# A nanobody meets a Variovorax DUF2845 protein

The starting design was a 124-residue nanobody that laid its long third binding loop, CDR3, across the strands and loops of a DUF2845 domain-containing protein from Variovorax.

Starting nanobody: QLQLVESGGGLVQAGGSLRLSCTASGRTYDMGWFRQGPGKEREFVASIRRSDGTTYYADSVKGRFTISRDNAKNTLYLQMNSLKSEDTAVYYCAKVWFLGFNNGKNPAILVAVWGKGTRVTVSS

Target: MNRLAPAFALLCLFFLDPLRAATLETRSYTVEITPMCGERVTDCEQFAYAGTHNRNGSRINLVGKPGQRPCPVGNAPCDPTGWQFYDGNATSYFVGQDGWLIVTQGKKTVLRERGNWRN

Folding the sequences together gives this model.
Amino acid sequence: MNRLAPAFALLCLFFLDPLRAATLETRSYTVEITPMCGERVTDCEQFAYAGTHNRNGSRINLVGKPGQRPCPVGNAPCDPTGWQFYDGNATSYFVGQDGWLIVTQGKKTVLRERGNWRN
Amino acid sequence: QLQLVESGGGLVQAGGSLRLSCTASGRTYDMGWFRQGPGKEREFVASIRRSDGTTYYADSVKGRFTISRDNAKNTLYLQMNSLKSEDTAVYYCAKVWFLGFNNGKNPAILVAVWGKGTRVTVSS
């Protein structure tokens, strides 16, 4: 096996462009959000969620779209405030621009953690 | 496809001022300005949020540059005052996505569309 292949593999893996992905780090989870649209698409409606549990390393990968949660004033939706993802088992994942990760099973919130965004 | 065309670049003496413009087709967007100096990587300069007009600035330009926009004309502006030689760069207008906000710090921003660029040269 040629030892130069690992160097080529590192180059071929492409370091994440800091202008095309961002990571939310919370106490329990590290979540990377990536647009799934190609370049020059102004209104991407498809985003990838790649979540890793910080202690046990378990991963979940989801596809979702821009979403909102109720405004602080009243219950009407506001401007988009994050991304909404569903895993198909009545579990929803909301990743807020304000740094909140909210996981809901049915109508019960099972995780609510605030983290820090990084590019 | 969205096209972004910058204008207003040129040669200016240190201490002088320039105003850059960027025209965008269609509706208003979250927007920003980036720049690339000679031999340097492209860096963030300023951004403006579509929904409420909130602005963010790189520390190196804070107090000297002002981002603004005219929604009726779909035109983004960068007013650059007190120019320094280190401001010499190609300036790019960009449509961006604000992914995340940190309290008191610059947001996580992705670029969706780059403009063509306009050159600014600040002579000493």

With each chain numbered sequentially, the binder's Trp97, Leu99 and Leu110 rested on a nonpolar target patch that included Ala22, Pro35, Cys44 and Trp83. All structures and binding outcomes here came from computer prediction, and none was measured. Each step mutated the parent sequence, the best design up to that point.

## CDR1 and CDR3

Y29N replaced a CDR1 tyrosine that had no steady contact with the target. This variant's predicted binding was weaker than the parent's. It could not be placed reliably on the target, and the starting contacts do not explain why.

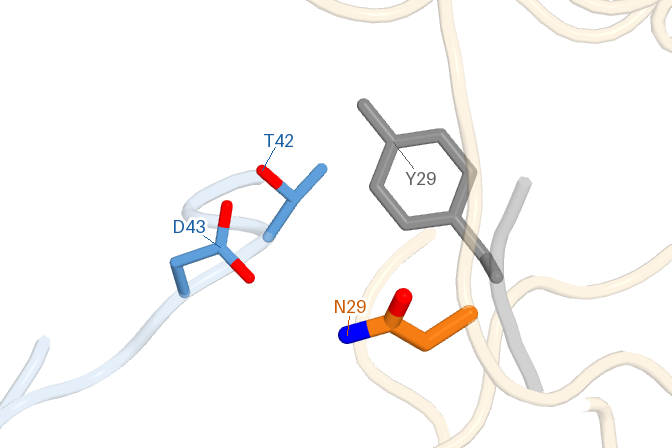
Y29N overlaid on the parent's pose near target Thr42 and Asp43, with the old side chain gray, the new one orange and target residues blue. In every panel, a dashed line is a polar contact in that particular model; a bond that most other predictions lack is treated as absent in the text.

F98G removed a CDR3 ring from a residue whose backbone hydrogen-bonded to target Gln97. With glycine introduced, the computed verdict was impaired binding. The pose shifted and Gly98 only grazed Gln97. Binder Leu110 reached target Ala22, but Leu99 left it, and the binder's Leu2 and Phe101 lost backbone hydrogen bonds. Glycine's flexibility may have loosened the loop.

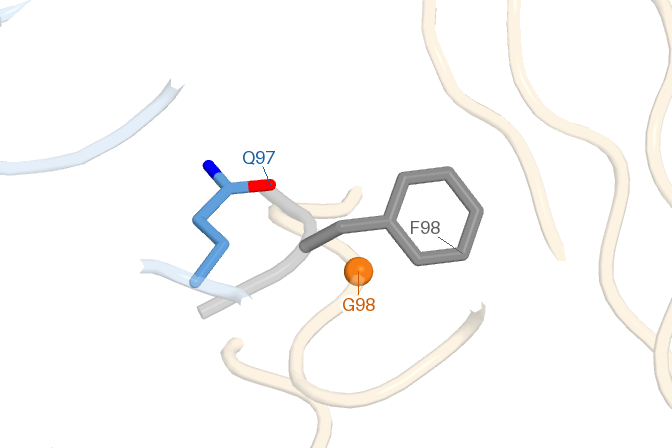
F98G beside target Gln97.

N102Y changed an asparagine that lay against target Trp117 and hydrogen-bonded to its backbone. The mutation was predicted to leave the binder holding less tightly. No dependable pose emerged, perhaps because a bulky ring could not reproduce the short amide's bond.

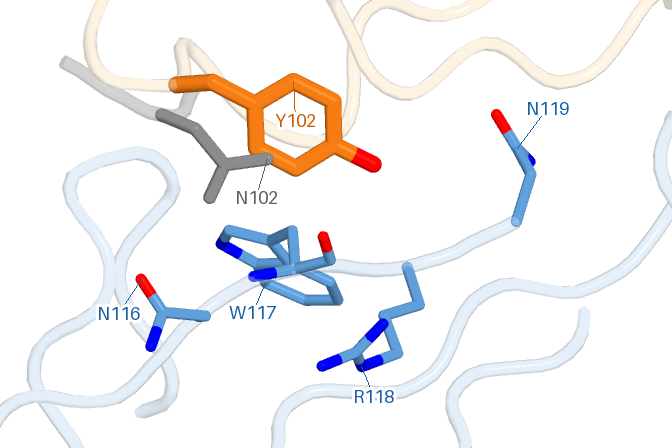
N102Y overlaid on the parent's pose near target Asn116, Trp117, Arg118 and Asn119.

W97Y/A108I/A112S altered both ends of CDR3. Trp97 had touched target Pro35 and Cys44 and bonded to the Thr42 backbone, Ala108 had met target Trp117, and Ala112 had paired backbones with target Arg40. Predicted affinity turned out far higher, and this became the parent sequence.

Tyr97 kept the packing but bonded to the backbone of target Val41, Ile108 reached target Ala22, Arg118 and Asn119, and Ser112 kept the backbone pairing. Binder Arg49 gained bonds to target Asp79 and Gln97, although binder Asp52 came near the like-charged Asp79, and the binder's Ile109 and Leu110 lost some contacts. Isoleucine may have filled space that alanine left open, but the credit cannot be divided among the mutations.

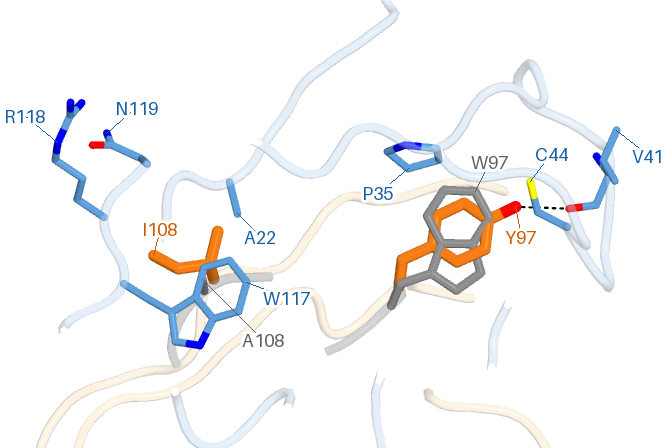
W97Y and A108I among target Ala22, Pro35, Val41, Cys44 and Trp117 through Asn119.

## Around target Gln97

G100F put a ring on a CDR3 glycine that only brushed target Gln97 and Trp117. Were the binder to adopt it, the expected result would be a large loss of binding. The variant had no reliable placement, suggesting that this turn lacked room for the ring or needed glycine's unusual backbone angles.

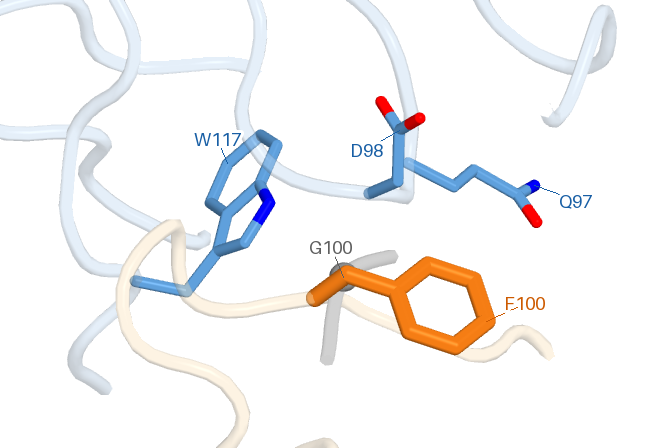
G100F overlaid on the parent's pose near target Gln97, Asp98 and Trp117.

F101L exchanged a phenylalanine that leaned on target Gln97 and Asp98 and paired backbones with the former. Binding of this variant was computed to be far weaker than the parent's, and its pose was uncertain. Leucine offers the same backbone, so the flat ring probably helped seat the loop.

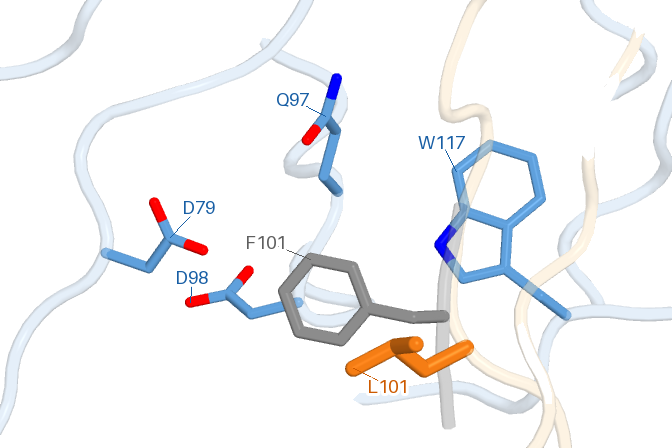
F101L with target Asp79, Gln97, Asp98 and Trp117.

R49L replaced the CDR2 arginine that formed a salt bridge with target Asp79 and a hydrogen bond with target Gln97. The predicted verdict was severe impairment, with no trustworthy pose. Leucine's side chain can make neither bond, which may have contributed.

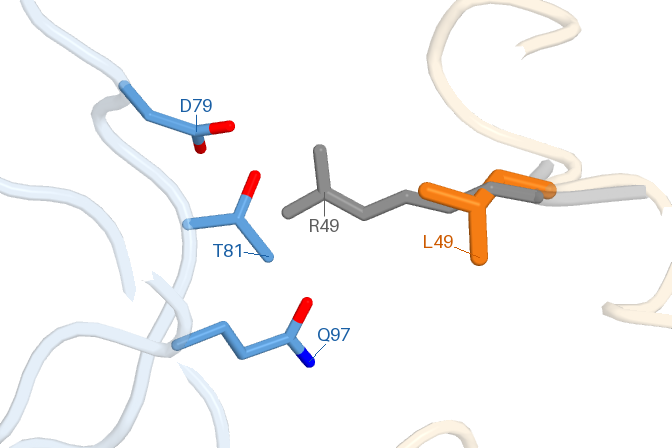
R49L overlaid on the parent's pose near target Asp79, Thr81 and Gln97.

R49T swapped the same arginine, with the same partners, for a small polar residue. In the prediction, this left the nanobody binding far less tightly and without a settled position. Polarity alone apparently could not replace arginine's reach or charge in this parent.

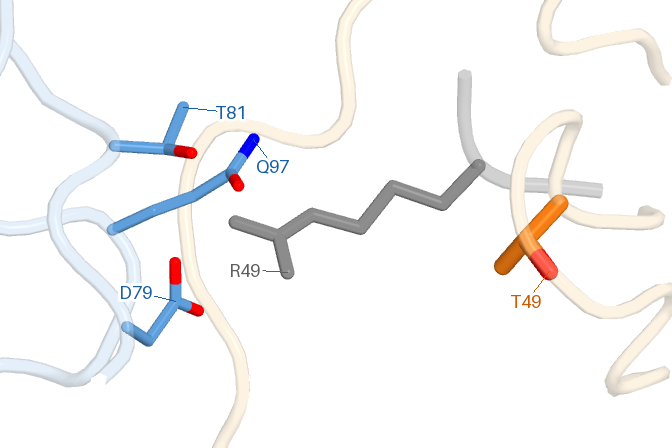
R49T with target Asp79, Thr81 and Gln97.

F98E put an acid in place of the phenylalanine whose backbone bonded to target Gln97. Modelled affinity came out higher, and the mutation joined the parent sequence. Glu98 kept that bond, binder Leu110 regained target Ala21, and binder Val113 met target Glu39. Since glycine had fared worse, position 98 may need a side chain to steady the backbone, though not a ring.

Meanwhile, binder Leu2 left target Thr42 and binder Arg49 lost both its bonds. Those bonds were evidently dispensable here, so they may not fully explain the Arg49 results.

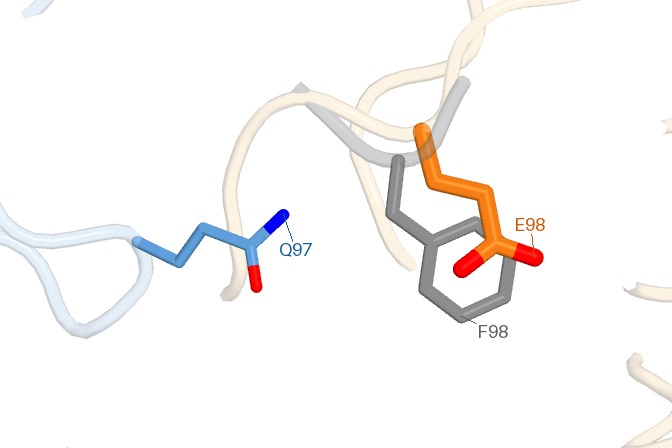
F98E beside target Gln97.

## The nonpolar patch and its rim

L99I reshaped a leucine resting on target Ala22, Pro35 and Trp83. Taking it on was predicted to improve binding, and it was carried forward. Ile99 kept Ala22 and Trp83, added target Ile33 and Trp117, and made a backbone bond to target Gln97, while binder Leu110 took over Pro35. Branching closer to the backbone probably suited this hollow better.

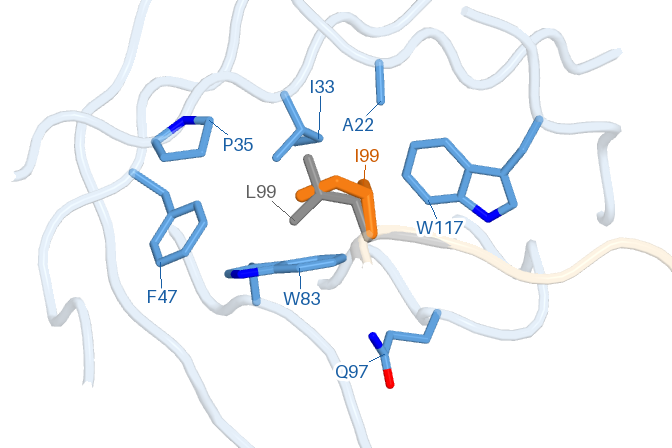
L99I among target Ala22, Ile33, Pro35, Phe47, Trp83, Gln97 and Trp117.

R50F/Y97F/I108A spanned CDR2 and CDR3. Arg50 had touched target Thr42 and formed a salt bridge with Asp43, Tyr97 had covered target Pro35 and Cys44, and Ile108 had lain along target Trp117 through Asn119. This variant's predicted binding was far weaker than the parent's, with no credible pose. The lost charge, hydroxyl or bulk could each have been responsible.

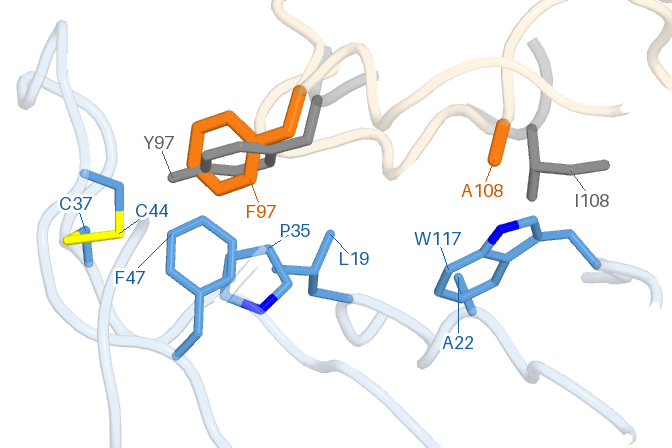
Y97F and I108A overlaid on the parent's pose, with target residues including Ala22, Pro35, Cys44 and Trp117.

G100M gave a flexible side chain to the glycine skimming target Gln97 and Trp117. The computed verdict was heavy impairment, and placement was unreliable. With methionine faring like phenylalanine, tight space or backbone geometry remained the likely cause.

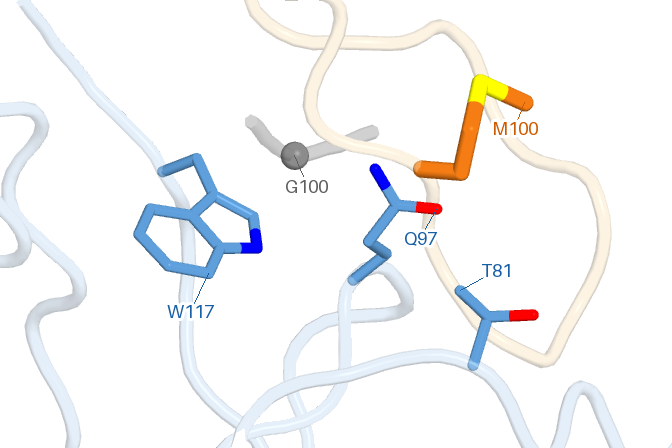
G100M overlaid on the parent's pose near target Thr81, Gln97 and Trp117.

R50D/F101T/V113H changed the arginine paired with target Asp43, the ring on target Gln97 and the valine against target Glu39. Together they were predicted to leave the binder holding far less tightly, in no definite pose. Charge repulsion at position 50 and loss of the ring are plausible causes, though neither was isolated here.

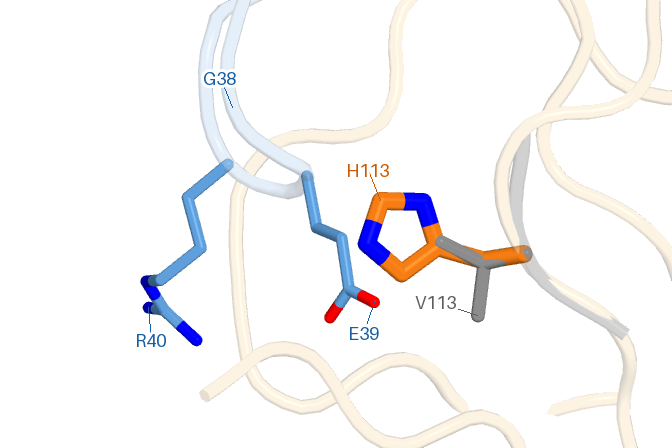
V113H overlaid on the parent's pose near target Gly38, Glu39 and Arg40.

L110E replaced a CDR3 leucine nestled against target Arg20, Ala21, Ala22 and Pro35. Predicted affinity proved far lower, and no convincing complex formed. Burying a charge against this mostly nonpolar surface was probably costly, even with Arg20 nearby.

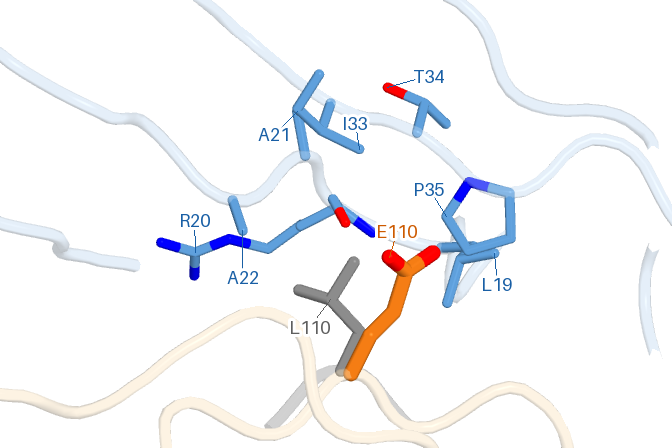
L110E overlaid on the parent's pose near target Leu19 through Ala22 and Ile33 through Pro35.

## Along the target's Cys37 to Cys44 loop

T28N altered a CDR1 threonine in glancing contact with target Thr42. Were the binder to take it on, binding would be expected to stay about the same, so the parent was kept. Binder Gln1 gained a backbone bond to target Arg40, but Asn28 stayed just as peripheral, which probably explains the tolerance.

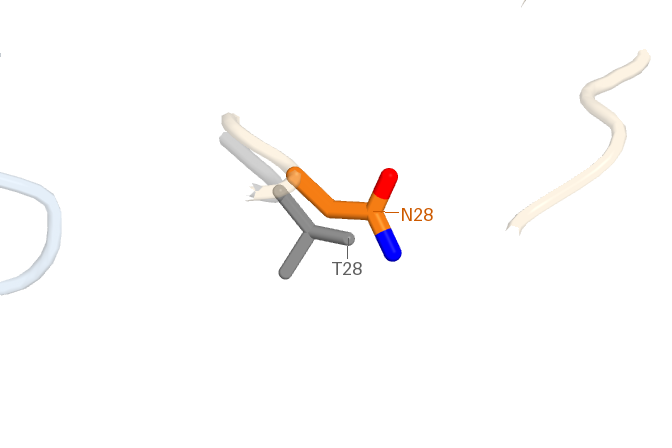
T28N, with no target residue close enough to be drawn.

R50K/L110Q/S112R changed the salt-bridge partner of target Asp43, the leucine on the nonpolar patch, and a serine that grazed target Leu19 and Glu39. The variant's modelled binding was far weaker than the parent's, and its position was unresolved. A polar residue at 110 is a suspect, as with L110E, but the other mutations may have shared the blame.

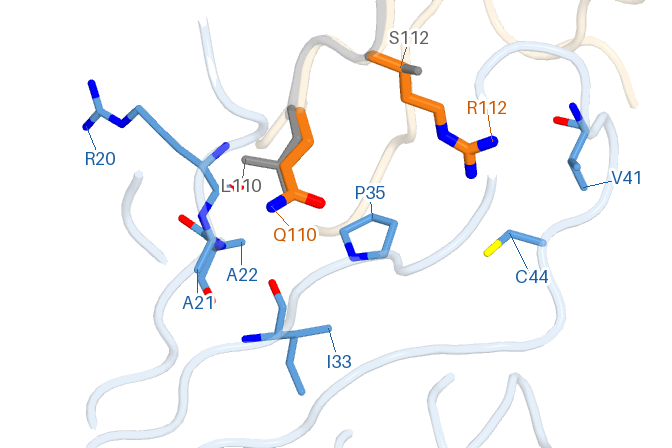
L110Q and S112R overlaid on the parent's pose, with target residues including Arg20, Ala22, Pro35 and Val41.

Y29M/N103Y/S112Y involved CDR1 and CDR3. Tyr29 by now lay along target Arg40 through Thr42 and bonded to the Arg40 backbone, Asn103 bonded to target Arg114, and Ser112 skimmed target Leu19 and Glu39. The predicted verdict was impaired binding.

Met29 kept the packing without the bond. Tyr103 touched target Pro77, Asp98 and Arg114, bonding to Asp98, and Tyr112 bonded to the target backbone from Cys37 through Glu39. However, binder Lys95 lost its hold on target Glu39 and Val41, so the new contacts may have displaced more valuable ones.

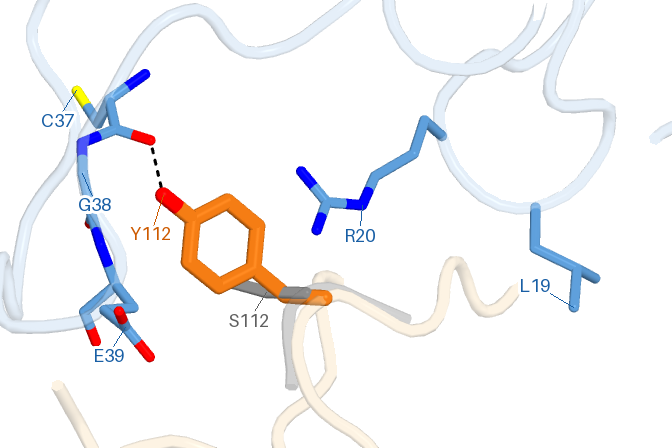
S112Y with target Leu19, Arg20, Cys37, Gly38 and Glu39.

## The whole interface

The best design carried W97Y/F98E/L99I/A108I/A112S. It was predicted to bind far better than the starting nanobody, with a confidently modelled interface.

Final nanobody: QLQLVESGGGLVQAGGSLRLSCTASGRTYDMGWFRQGPGKEREFVASIRRSDGTTYYADSVKGRFTISRDNAKNTLYLQMNSLKSEDTAVYYCAKVYEIGFNNGKNPIILVSVWGKGTRVTVSS

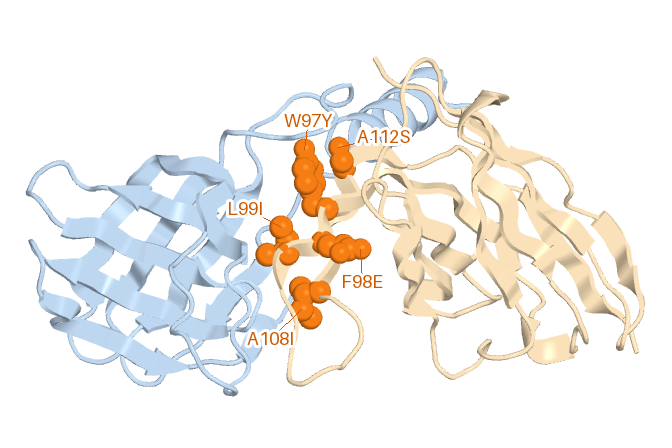
The final complex, with the target pale blue, the binder pale orange and side chains that differ from the start as orange spheres.

For this target, the predictions favored a CDR3 that fits the nonpolar patch closely, with isoleucine at binder position 99 and leucine at 110. Tyr97 and Ile108 flanked them, supported only as a set with Ser112. Near target Gln97 and Trp117, the preference was for glutamate at 98, glycine at 100, an aromatic ring at 101 and a compact hydrogen-bonding amide at 102. The binder's Tyr29, Arg50 and Lys95 supplied polar contacts to the target's Cys37 to Cys44 loop, though only Tyr29 was tested alone.

The predictions argued against glycine at 98, bulk at 100 or 102, an acid at 110, and replacing Arg49 with a shorter, neutral residue. They favored refining the existing fit while preserving the hydrogen bonds to the target's backbone.